Target, the NifU-like N-terminal domain of an iron-sulfur cluster assembly protein from an unclassified Candidatus Omnitrophota bacterium: MSCSNIPTKVLLKIDKEDKFISFNFVKIACKCSVSPIDKITNFFKGQTLNEIFEISLSKAFDELKIETEEEQFMFKLELDALKAAIANYLGVTNESVDKERCQILSIYHDDDGTSISMIILPPKA
Starting binder, a nanobody: EVQLVESGGGVVQPGGSLRLSCVASRILVSQRHMAWYRQTPGNQRDWLATILSTARTYYADSVKGRFTVSRDNAKNTVYLQMNSLRPEDTALYYCRDIVNSYWGQGTLVTVSS

Predicted starting complex, target first:
Amino acid sequence: MSCSNIPTKVLLKIDKEDKFISFNFVKIACKCSVSPIDKITNFFKGQTLNEIFEISLSKAFDELKIETEEEQFMFKLELDALKAAIANYLGVTNESVDKERCQILSIYHDDDGTSISMIILPPKA
Amino acid sequence: EVQLVESGGGVVQPGGSLRLSCVASRILVSQRHMAWYRQTPGNQRDWLATILSTARTYYADSVKGRFTVSRDNAKNTVYLQMNSLRPEDTALYYCRDIVNSYWGQGTLVTVSS
Repeated sequence: MSCSNIPTKVLLKIDKEDKFISFNFVKIACKCSVSPIDKITNFFKGQTLNEIFEISLSKAFDELKIETEEEQFMFKLELDALKAAIANYLGVTNESVDKERCQILSIYHDDDGTSISMIILPPKA
Repeated sequence: EVQLVESGGGVVQPGGSLRLSCVASRILVSQRHMAWYRQTPGNQRDWLATILSTARTYYADSVKGRFTVSRDNAKNTVYLQMNSLRPEDTALYYCRDIVNSYWGQGTLVTVSS
């Protein structure tokens, strides 16, 4: 996947109860023709961080009508980025996520919740 | 310099309890995401529990229900209450400031029959 070789800046938003609001790629350095990021945000809205960690990929594909191999690949890649962001935020080290790919840049708290800005490095070849 | 100093480790029988402390300097634990880990020889450090700056807590499945993370902001200290200890809980226990990746030196817990 051509976009997998470029560090990606992401923004994770959660509410005051640590439930998912949105996950967005900020300043994408690579232009990809297929990105299901809006589907990820809509699917997980209001879910807990643990529920996101435990999601069945096949269930998500079915419910979101993610049918092509290209979309399925991009969805898994972006879901893996979301899971890496959550793992890094919580300090989890024993998951299948590669925590060294993920670096927190800032954490900001306000009346609506928490915004976490991160850099996610591409996976090693 | 930021320092995290763990204490409270020791030898305890199976089924026993211990409370670990992590005293921080040069940071406020109330403003940080703090976590506990443990390590056995030859293995990576295992995540156990996290207390966020908001005071919300998260636990690994292996310790959920037995371990409790908490903090005392006036003492700038994070605690790990460990109940129903088992021999497999024997390890070196570390606390960590997650975002800045500062680690303590560790405190040894031995659970032996």

Residues are numbered straight along each chain as shown, not by an antibody scheme. Every structure and every verdict on binding here is computed by a model that scores predicted interfaces; nothing has been measured.

The site on the target centres on the end of a helix and the loop after it: N88, Y89 and L90, then G91, V92 and T93. Around it lie the acidic pair E17 and D18 with K16 beside them, L49 and N50 on another helix, and the strand residues I104, I107 and H109. So the surface is greasy in the middle, with exposed backbone to hydrogen-bond to and negative charge at one side.

In the modelled starting complex, the binder's framework holds the loop: Y37 hydrogen-bonds to the backbone of G91, while R45 and W47 use their own backbones to bond with T93. In CDR1, H33 bonds to Y89 and rests against it. In CDR2, T50 bonds to the backbone of L90, L52 lies on Y89 and L90, R56 forms a salt bridge with D18, and Y58 bonds to D18 while covering L90. In CDR3, I98 touches G91, V99 touches I107, and R96 sits near K99, a like charge. Each change below is made on the current lead, which at first is this starting design.

Step 1 is Y58L. With Y58L in place, predicted binding to the target is far weaker than for the current lead, so the starting design stays. Y58 does two jobs, a hydrogen bond to the target's D18 and contact with L90. Leucine can still offer grease, but it has no polar group for D18, which probably hurts. The model finds no pose for the variant that it trusts, so its new contacts can't be read.

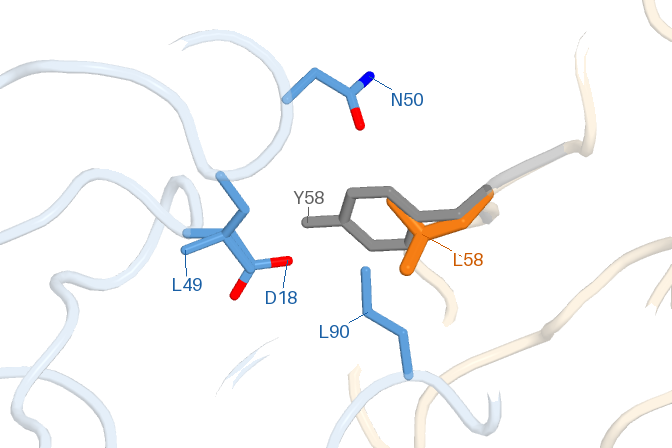
Close-up of Y58L laid onto the earlier design's pose, with the old side chain in gray, the new one in orange and the target's D18, L49, N50 and L90 in blue. Each close-up shows one of several predicted models, with close polar atoms joined by dashes; the discussion ignores those that don't recur across predictions.

Step 2 is R96N/I98Y, two changes in CDR3. From what the model says, R96N/I98Y likely diminishes binding, and by a wide margin; the lead is unchanged. R96 sits near the target's K99, so losing its charge might have looked helpful. I98 touches G91, and tyrosine is much bulkier there, which may be the trouble. With both changed at once and no reliable pose, the blame can't be divided.

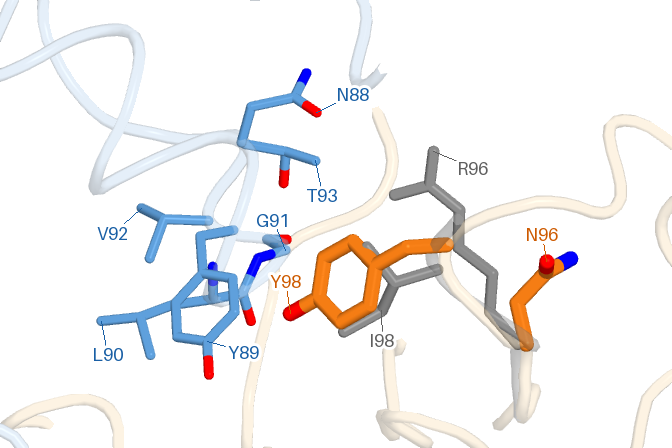
Close-up of I98Y and R96N laid onto the earlier design's pose, with target residues N88 to T93 drawn.

Step 3 is T54P/Y58F. Predicted binding deteriorates sharply versus the current lead, which carries on as before. Y58F keeps the aromatic ring but drops the hydroxyl, and with it the means to hydrogen-bond to D18. T54 has no steady contact with the target at this point, though proline could still stiffen the CDR2 loop. The loss of the D18 bond is a plausible cause, but the pair doesn't isolate it, and again no dependable pose comes out.

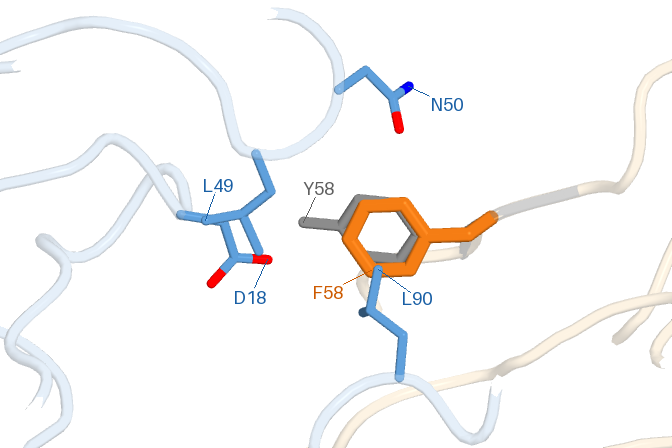
Close-up of Y58F laid onto the earlier design's pose, near the target's D18, L49, N50 and L90.

Step 4 is L52G. The binder with L52G should bind the target far less avidly than the current lead, so L52 is kept. In the lead, L52 lies against Y89 and L90 in the greasy middle of the site. Glycine has no side chain to put there, and the likely result is a hole where there was hydrophobic contact. The model can't settle on a pose without it.

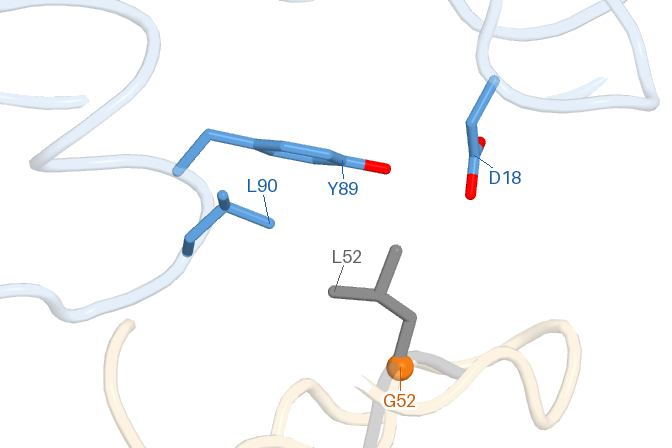
Close-up of L52G laid onto the earlier design's pose, with the target's D18, Y89 and L90.

Step 5 is I98V. With I98V in place, predicted binding is stronger than for the current lead, and the change is carried forward. The side chain shrinks by one carbon and still touches G91. Elsewhere, Y58 now reaches L49 as well as L90. A slightly smaller residue may simply fit better against the loop, but the contacts at position 98 itself barely change, so they explain little of the gain.

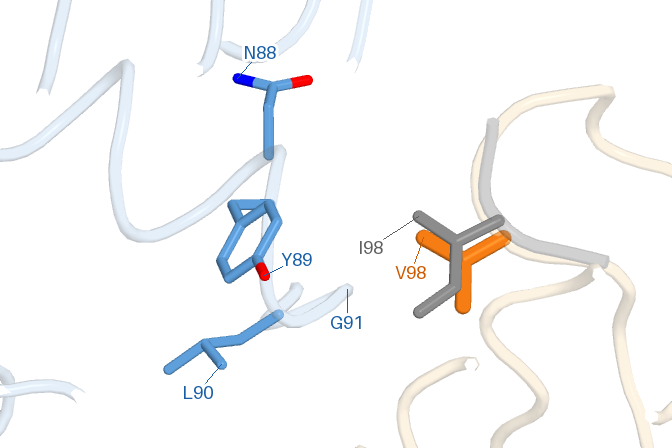
Close-up of I98V beside the target's N88, Y89, L90 and G91.

Step 6 is Y58H/V99I. From what the model says, Y58H/V99I likely enhances binding, and the pair joins I98V in the new lead. H58 is smaller than tyrosine but still polar: it keeps the hydrogen bond to D18 and the contact with L90, rests on D18 too, and gives up L49. I99 makes only light contact with N88, Y89, I104 and I107, where V99 had packed on I107. H33 now bonds to the backbone of Y89. Keeping a polar partner for D18 fits the result, but the two changes come together, so neither can claim the gain.

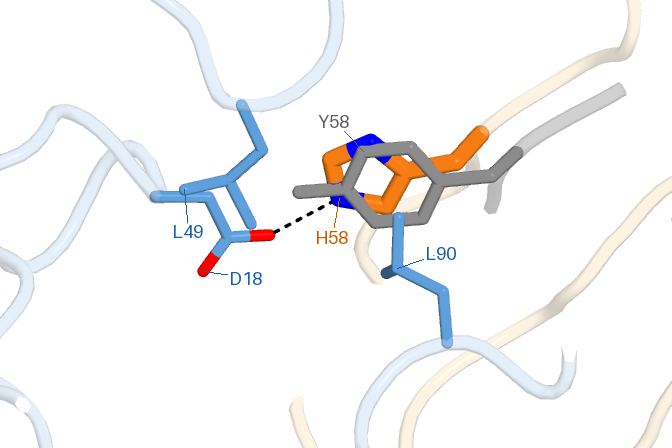
Close-up of Y58H with the target's D18, L49 and L90.

Step 7 is R56Y. Predicted binding deteriorates badly versus the current lead, and R56 stays. In the lead, R56 hydrogen-bonds to the backbone of K16 and lies along K16, E17 and D18. Y56 still touches K16 and E17 but loses D18. The damage spreads: H58 loses its bond to D18, and H33 loses its bond to the backbone of Y89. Tyrosine brings size but no positive charge, which is probably what this acidic corner misses.

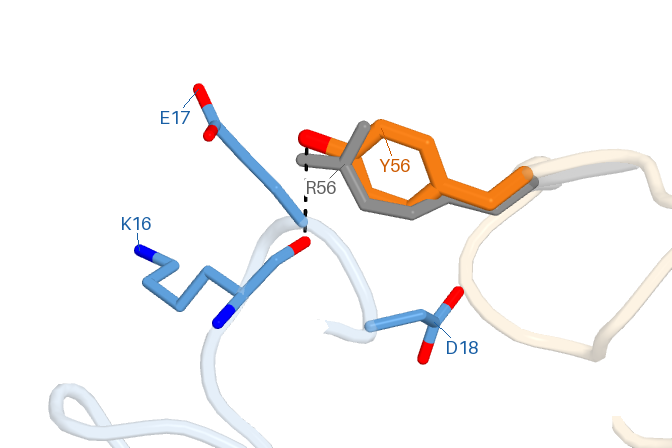
Close-up of R56Y at the target's K16, E17 and D18.

Step 8 is I99P. The binder with I99P should bind the target less avidly than the current lead, a clear drop though not one of the largest, so I99 remains. The light touches on N88, Y89, I104 and I107 vanish, and P99 has no steady contact of its own. H33 also loses its bond to the backbone of Y89. Proline is smaller than isoleucine and more rigid, so it probably fills this greasy spot less well.

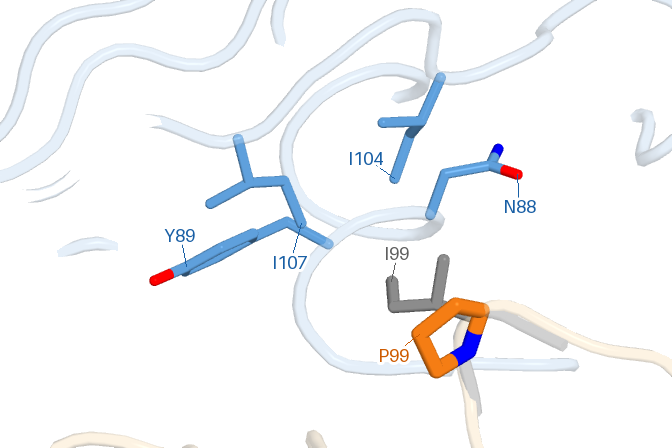
Close-up of I99P near the target's N88, Y89, I104 and I107.

Step 9 is H33M/L52K. With H33M/L52K in place, predicted binding is far weaker than for the current lead, which is retained. H33 gives a hydrogen bond to the backbone of Y89, and methionine's side chain is a poor substitute for that. L52 rests on Y89, and lysine puts a charge into a greasy patch. Either could do harm, but the step doesn't separate them, and the model offers no pose worth reading.

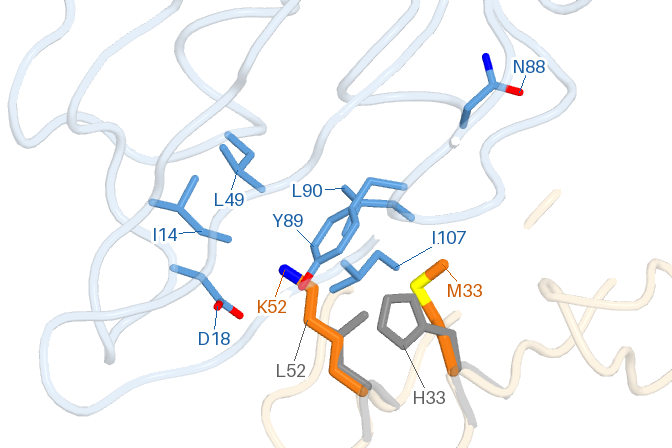
Close-up of L52K and H33M laid onto the earlier design's pose, with target residues including D18, L49, Y89, L90 and I107.

Step 10 is T50W/R96S. From what the model says, T50W/R96S likely diminishes binding, and heavily; neither change is kept. T50 is a small residue that hydrogen-bonds to the backbone of L90. Tryptophan is far larger and may not fit in its place. R96 only grazes G91 and T93 in the lead, so its loss looks less costly on paper, but the pair can't prove that.

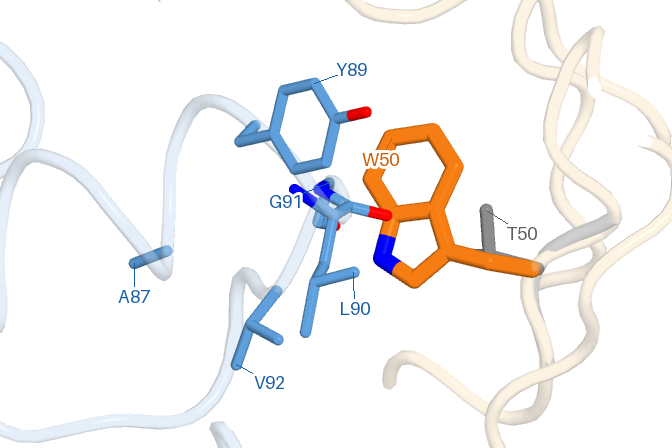
Close-up of T50W laid onto the earlier design's pose, with the target's A87, Y89, L90, G91 and V92.

Step 11 is T50R/I99V. Predicted binding falls a long way below the current lead, so both positions stay as they are. Arginine can form hydrogen bonds, but it is long and charged where T50 is short and neutral, beside L90. I99V trims a residue that makes only light contacts. The size and charge at position 50 are the likelier problem, though this step alone can't show it.

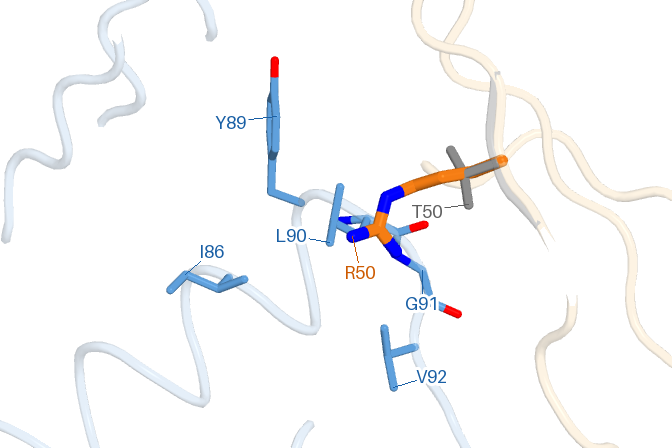
Close-up of T50R laid onto the earlier design's pose, around the target's I86, Y89, L90, G91 and V92.

Step 12 is R56E. The binder with R56E should bind the target far less avidly than the current lead, which stays put. This change reverses the charge of the residue that lies along K16, E17 and D18. A glutamate facing E17 and D18 most likely repels them, where arginine attracts. No trustworthy pose emerges.

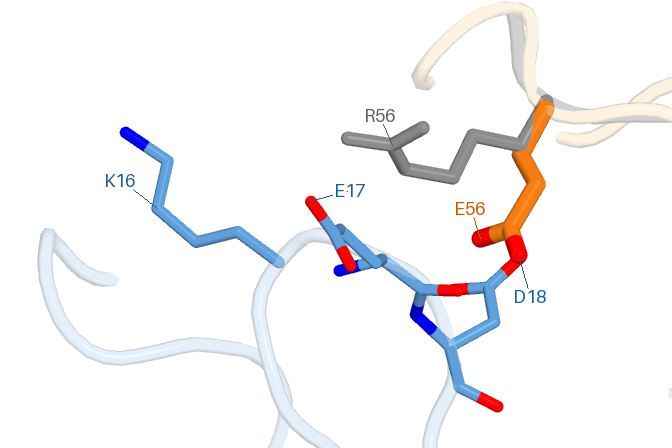
Close-up of R56E laid onto the earlier design's pose, facing the target's K16, E17 and D18.

Step 13 is L52F. With L52F in place, predicted binding is much weaker than for the current lead, and L52 is kept. Phenylalanine is just as greasy as leucine, and Y89 is an aromatic neighbour, so the swap looks reasonable. The ring is bulkier and flatter, though, and probably doesn't fit the space leucine fills. Without a reliable pose, that remains a guess.

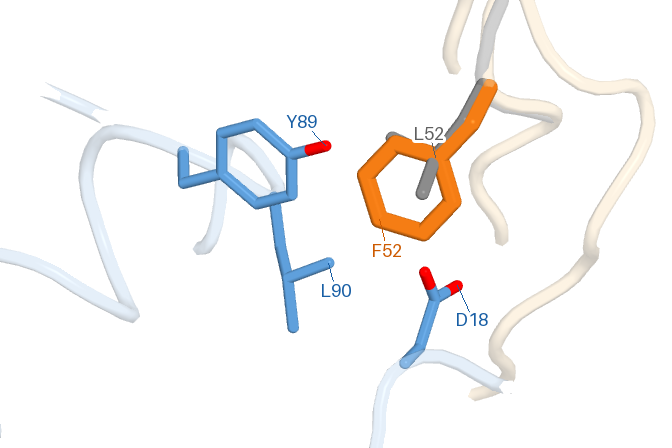
Close-up of L52F laid onto the earlier design's pose, with the target's D18, Y89 and L90.

Step 14 is T54D/R96Y. From what the model says, T54D/R96Y likely diminishes binding by a large amount, and the lead doesn't move. T54 rests against H109 in the lead, and R96 grazes G91 and T93. The first change adds a negative charge to CDR2; the second swaps a charged chain for a bulky aromatic one. The old contacts are modest, so they don't explain so big a fall, and nothing here says which change matters more.

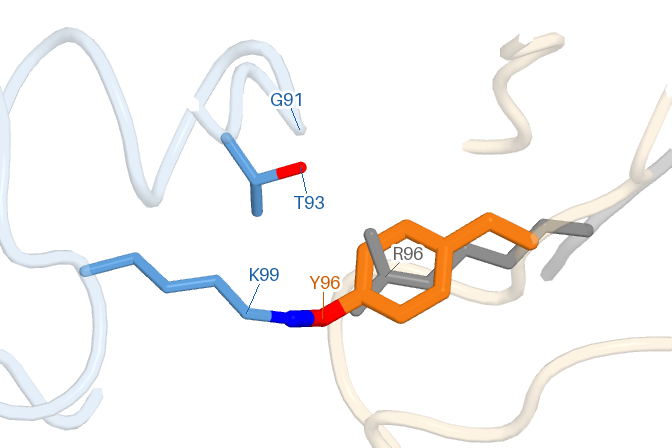
Close-up of R96Y near the target's G91, T93 and K99.

Step 15 is V98L. Predicted binding deteriorates strongly versus the current lead, so V98 holds its place. V98 touches G91. Leucine is also hydrophobic, but it is larger than valine and branches further from the backbone. The isoleucine of the starting design is no smaller than leucine, so shape is a better guess than size alone. The model has no firm pose to check this against.

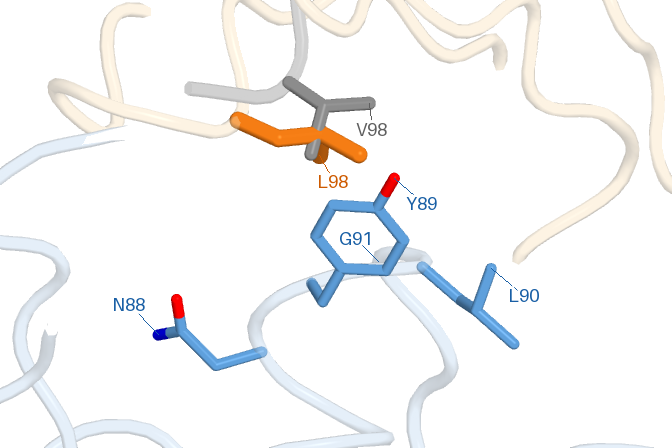
Close-up of V98L with the target's N88, Y89, L90 and G91.

Step 16 is T50R, this time by itself. The binder with T50R should bind the target far less avidly than the current lead, and T50 stays. Since I99 is untouched here, T50R is enough on its own to cause a large predicted loss. A long, charged side chain seems a poor replacement for a small one that bonds to the backbone of L90. Whether I99V adds any harm in step 11 is still unknown.

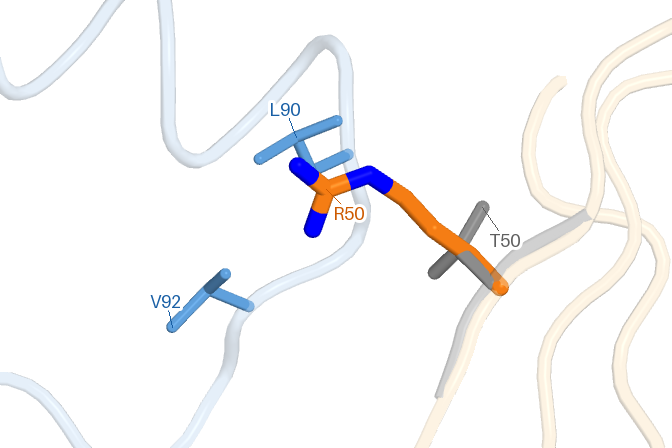
Close-up of T50R laid onto the earlier design's pose, beside the target's L90 and V92.

Step 17 is T50L. With T50L in place, predicted binding is far weaker than for the current lead, so threonine is retained. Leucine removes the charge problem, and L90 next door is greasy, but leucine can't make the side-chain hydrogen bond to the backbone of L90. It is also bigger than threonine. Either difference could account for the loss.

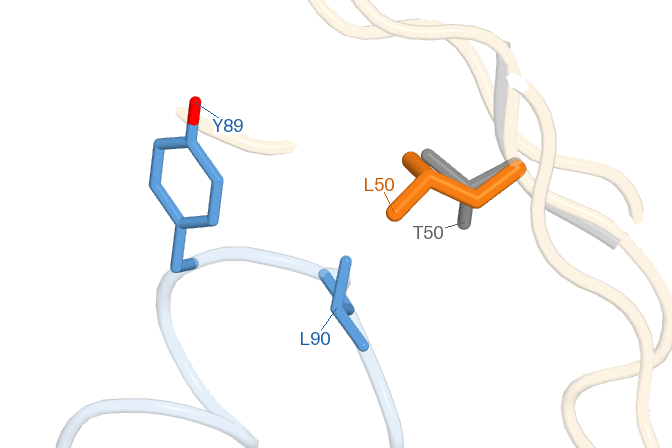
Close-up of T50L laid onto the earlier design's pose, by the target's Y89 and L90.

Step 18 is H33N. From what the model says, H33N likely enhances binding, and it becomes part of the new lead. N33 keeps the hydrogen bond to the backbone of Y89 but gives up the packing on Y89's side chain. Around it, L52 now covers L90 too, V98 reaches L90, and R56 bonds to the backbone of E17. The smaller polar residue may let its neighbours sit closer, which would fit those gains.

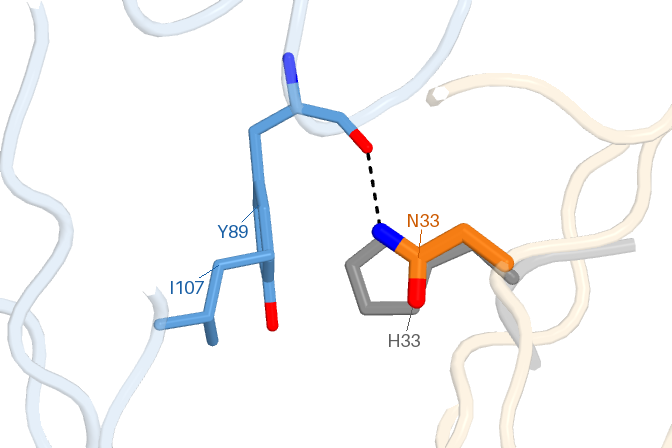
Close-up of H33N with the target's Y89 and I107.

Step 19 is L52F again, now on the lead that carries N33. Predicted binding deteriorates by a wide margin versus the current lead, and L52 stays. L52 touches both Y89 and L90 here, so there is more contact to lose than in step 13. The smaller residue at 33 doesn't make phenylalanine acceptable, which again suggests that the ring suits this spot badly.

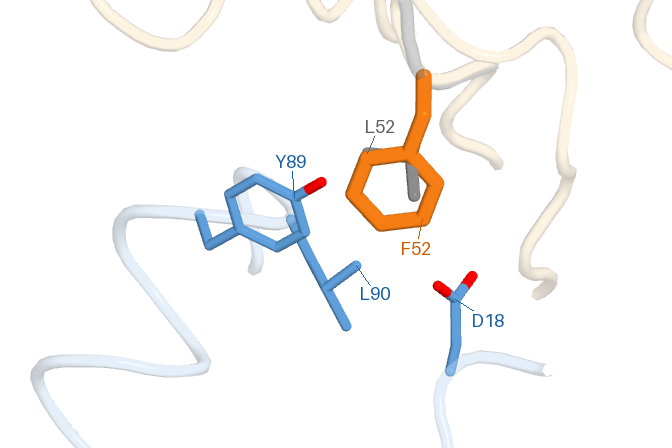
Close-up of L52F laid onto the earlier design's pose, against the target's D18, Y89 and L90.

The best design overall is therefore the lead from step 18, which carries H33N, Y58H, I98V and V99I. It is predicted to bind far better than the starting design, with a confidently modelled interface. Final sequence: EVQLVESGGGVVQPGGSLRLSCVASRILVSQRNMAWYRQTPGNQRDWLATILSTARTHYADSVKGRFTVSRDNAKNTVYLQMNSLRPEDTALYYCRDVINSYWGQGTLVTVSS

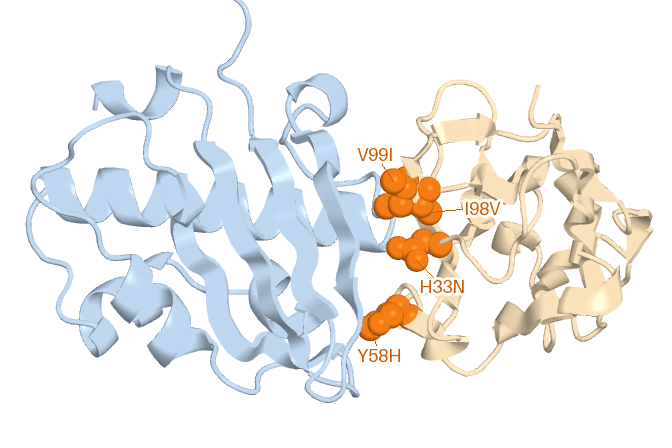
The whole final complex, with the target in pale blue, the binder in pale orange and the side chains that differ from the start as orange spheres.

So what does this target want from a binder, as far as the predictions go? At the loop G91 to T93, they favor the framework grip of Y37, R45 and W47, which is never altered here and so never tested. Next to it, position 50 wants a small residue that can hydrogen-bond to the backbone of L90: threonine stays, while arginine and leucine each fail alone and tryptophan fails in a pair.

Position 52 wants leucine against Y89 and L90. Glycine leaves too little, phenylalanine fails in two different leads, and lysine fails alongside another change. Position 33 favors a modest polar side chain that bonds to the backbone of Y89. Asparagine does this better than histidine, and methionine does poorly, though only in a pair.

At the acidic side, position 56 wants arginine's positive charge by E17 and D18; avoid a neutral aromatic and, above all, a negative charge. Position 58 wants a side chain that can hydrogen-bond to D18 and still cover L90. Histidine and tyrosine both manage it, leucine doesn't, and phenylalanine fails in company with T54P.

In CDR3, position 98 favors valine over isoleucine and leucine, and tyrosine looks unwelcome, though it was only tried with R96N. Position 99 favors isoleucine over proline, but its edge over valine is unproven because the two are never compared alone. Positions 54 and 96 remain open: every change there comes with a partner, so leaving T54 and R96 alone is the cautious choice, not a demonstrated need.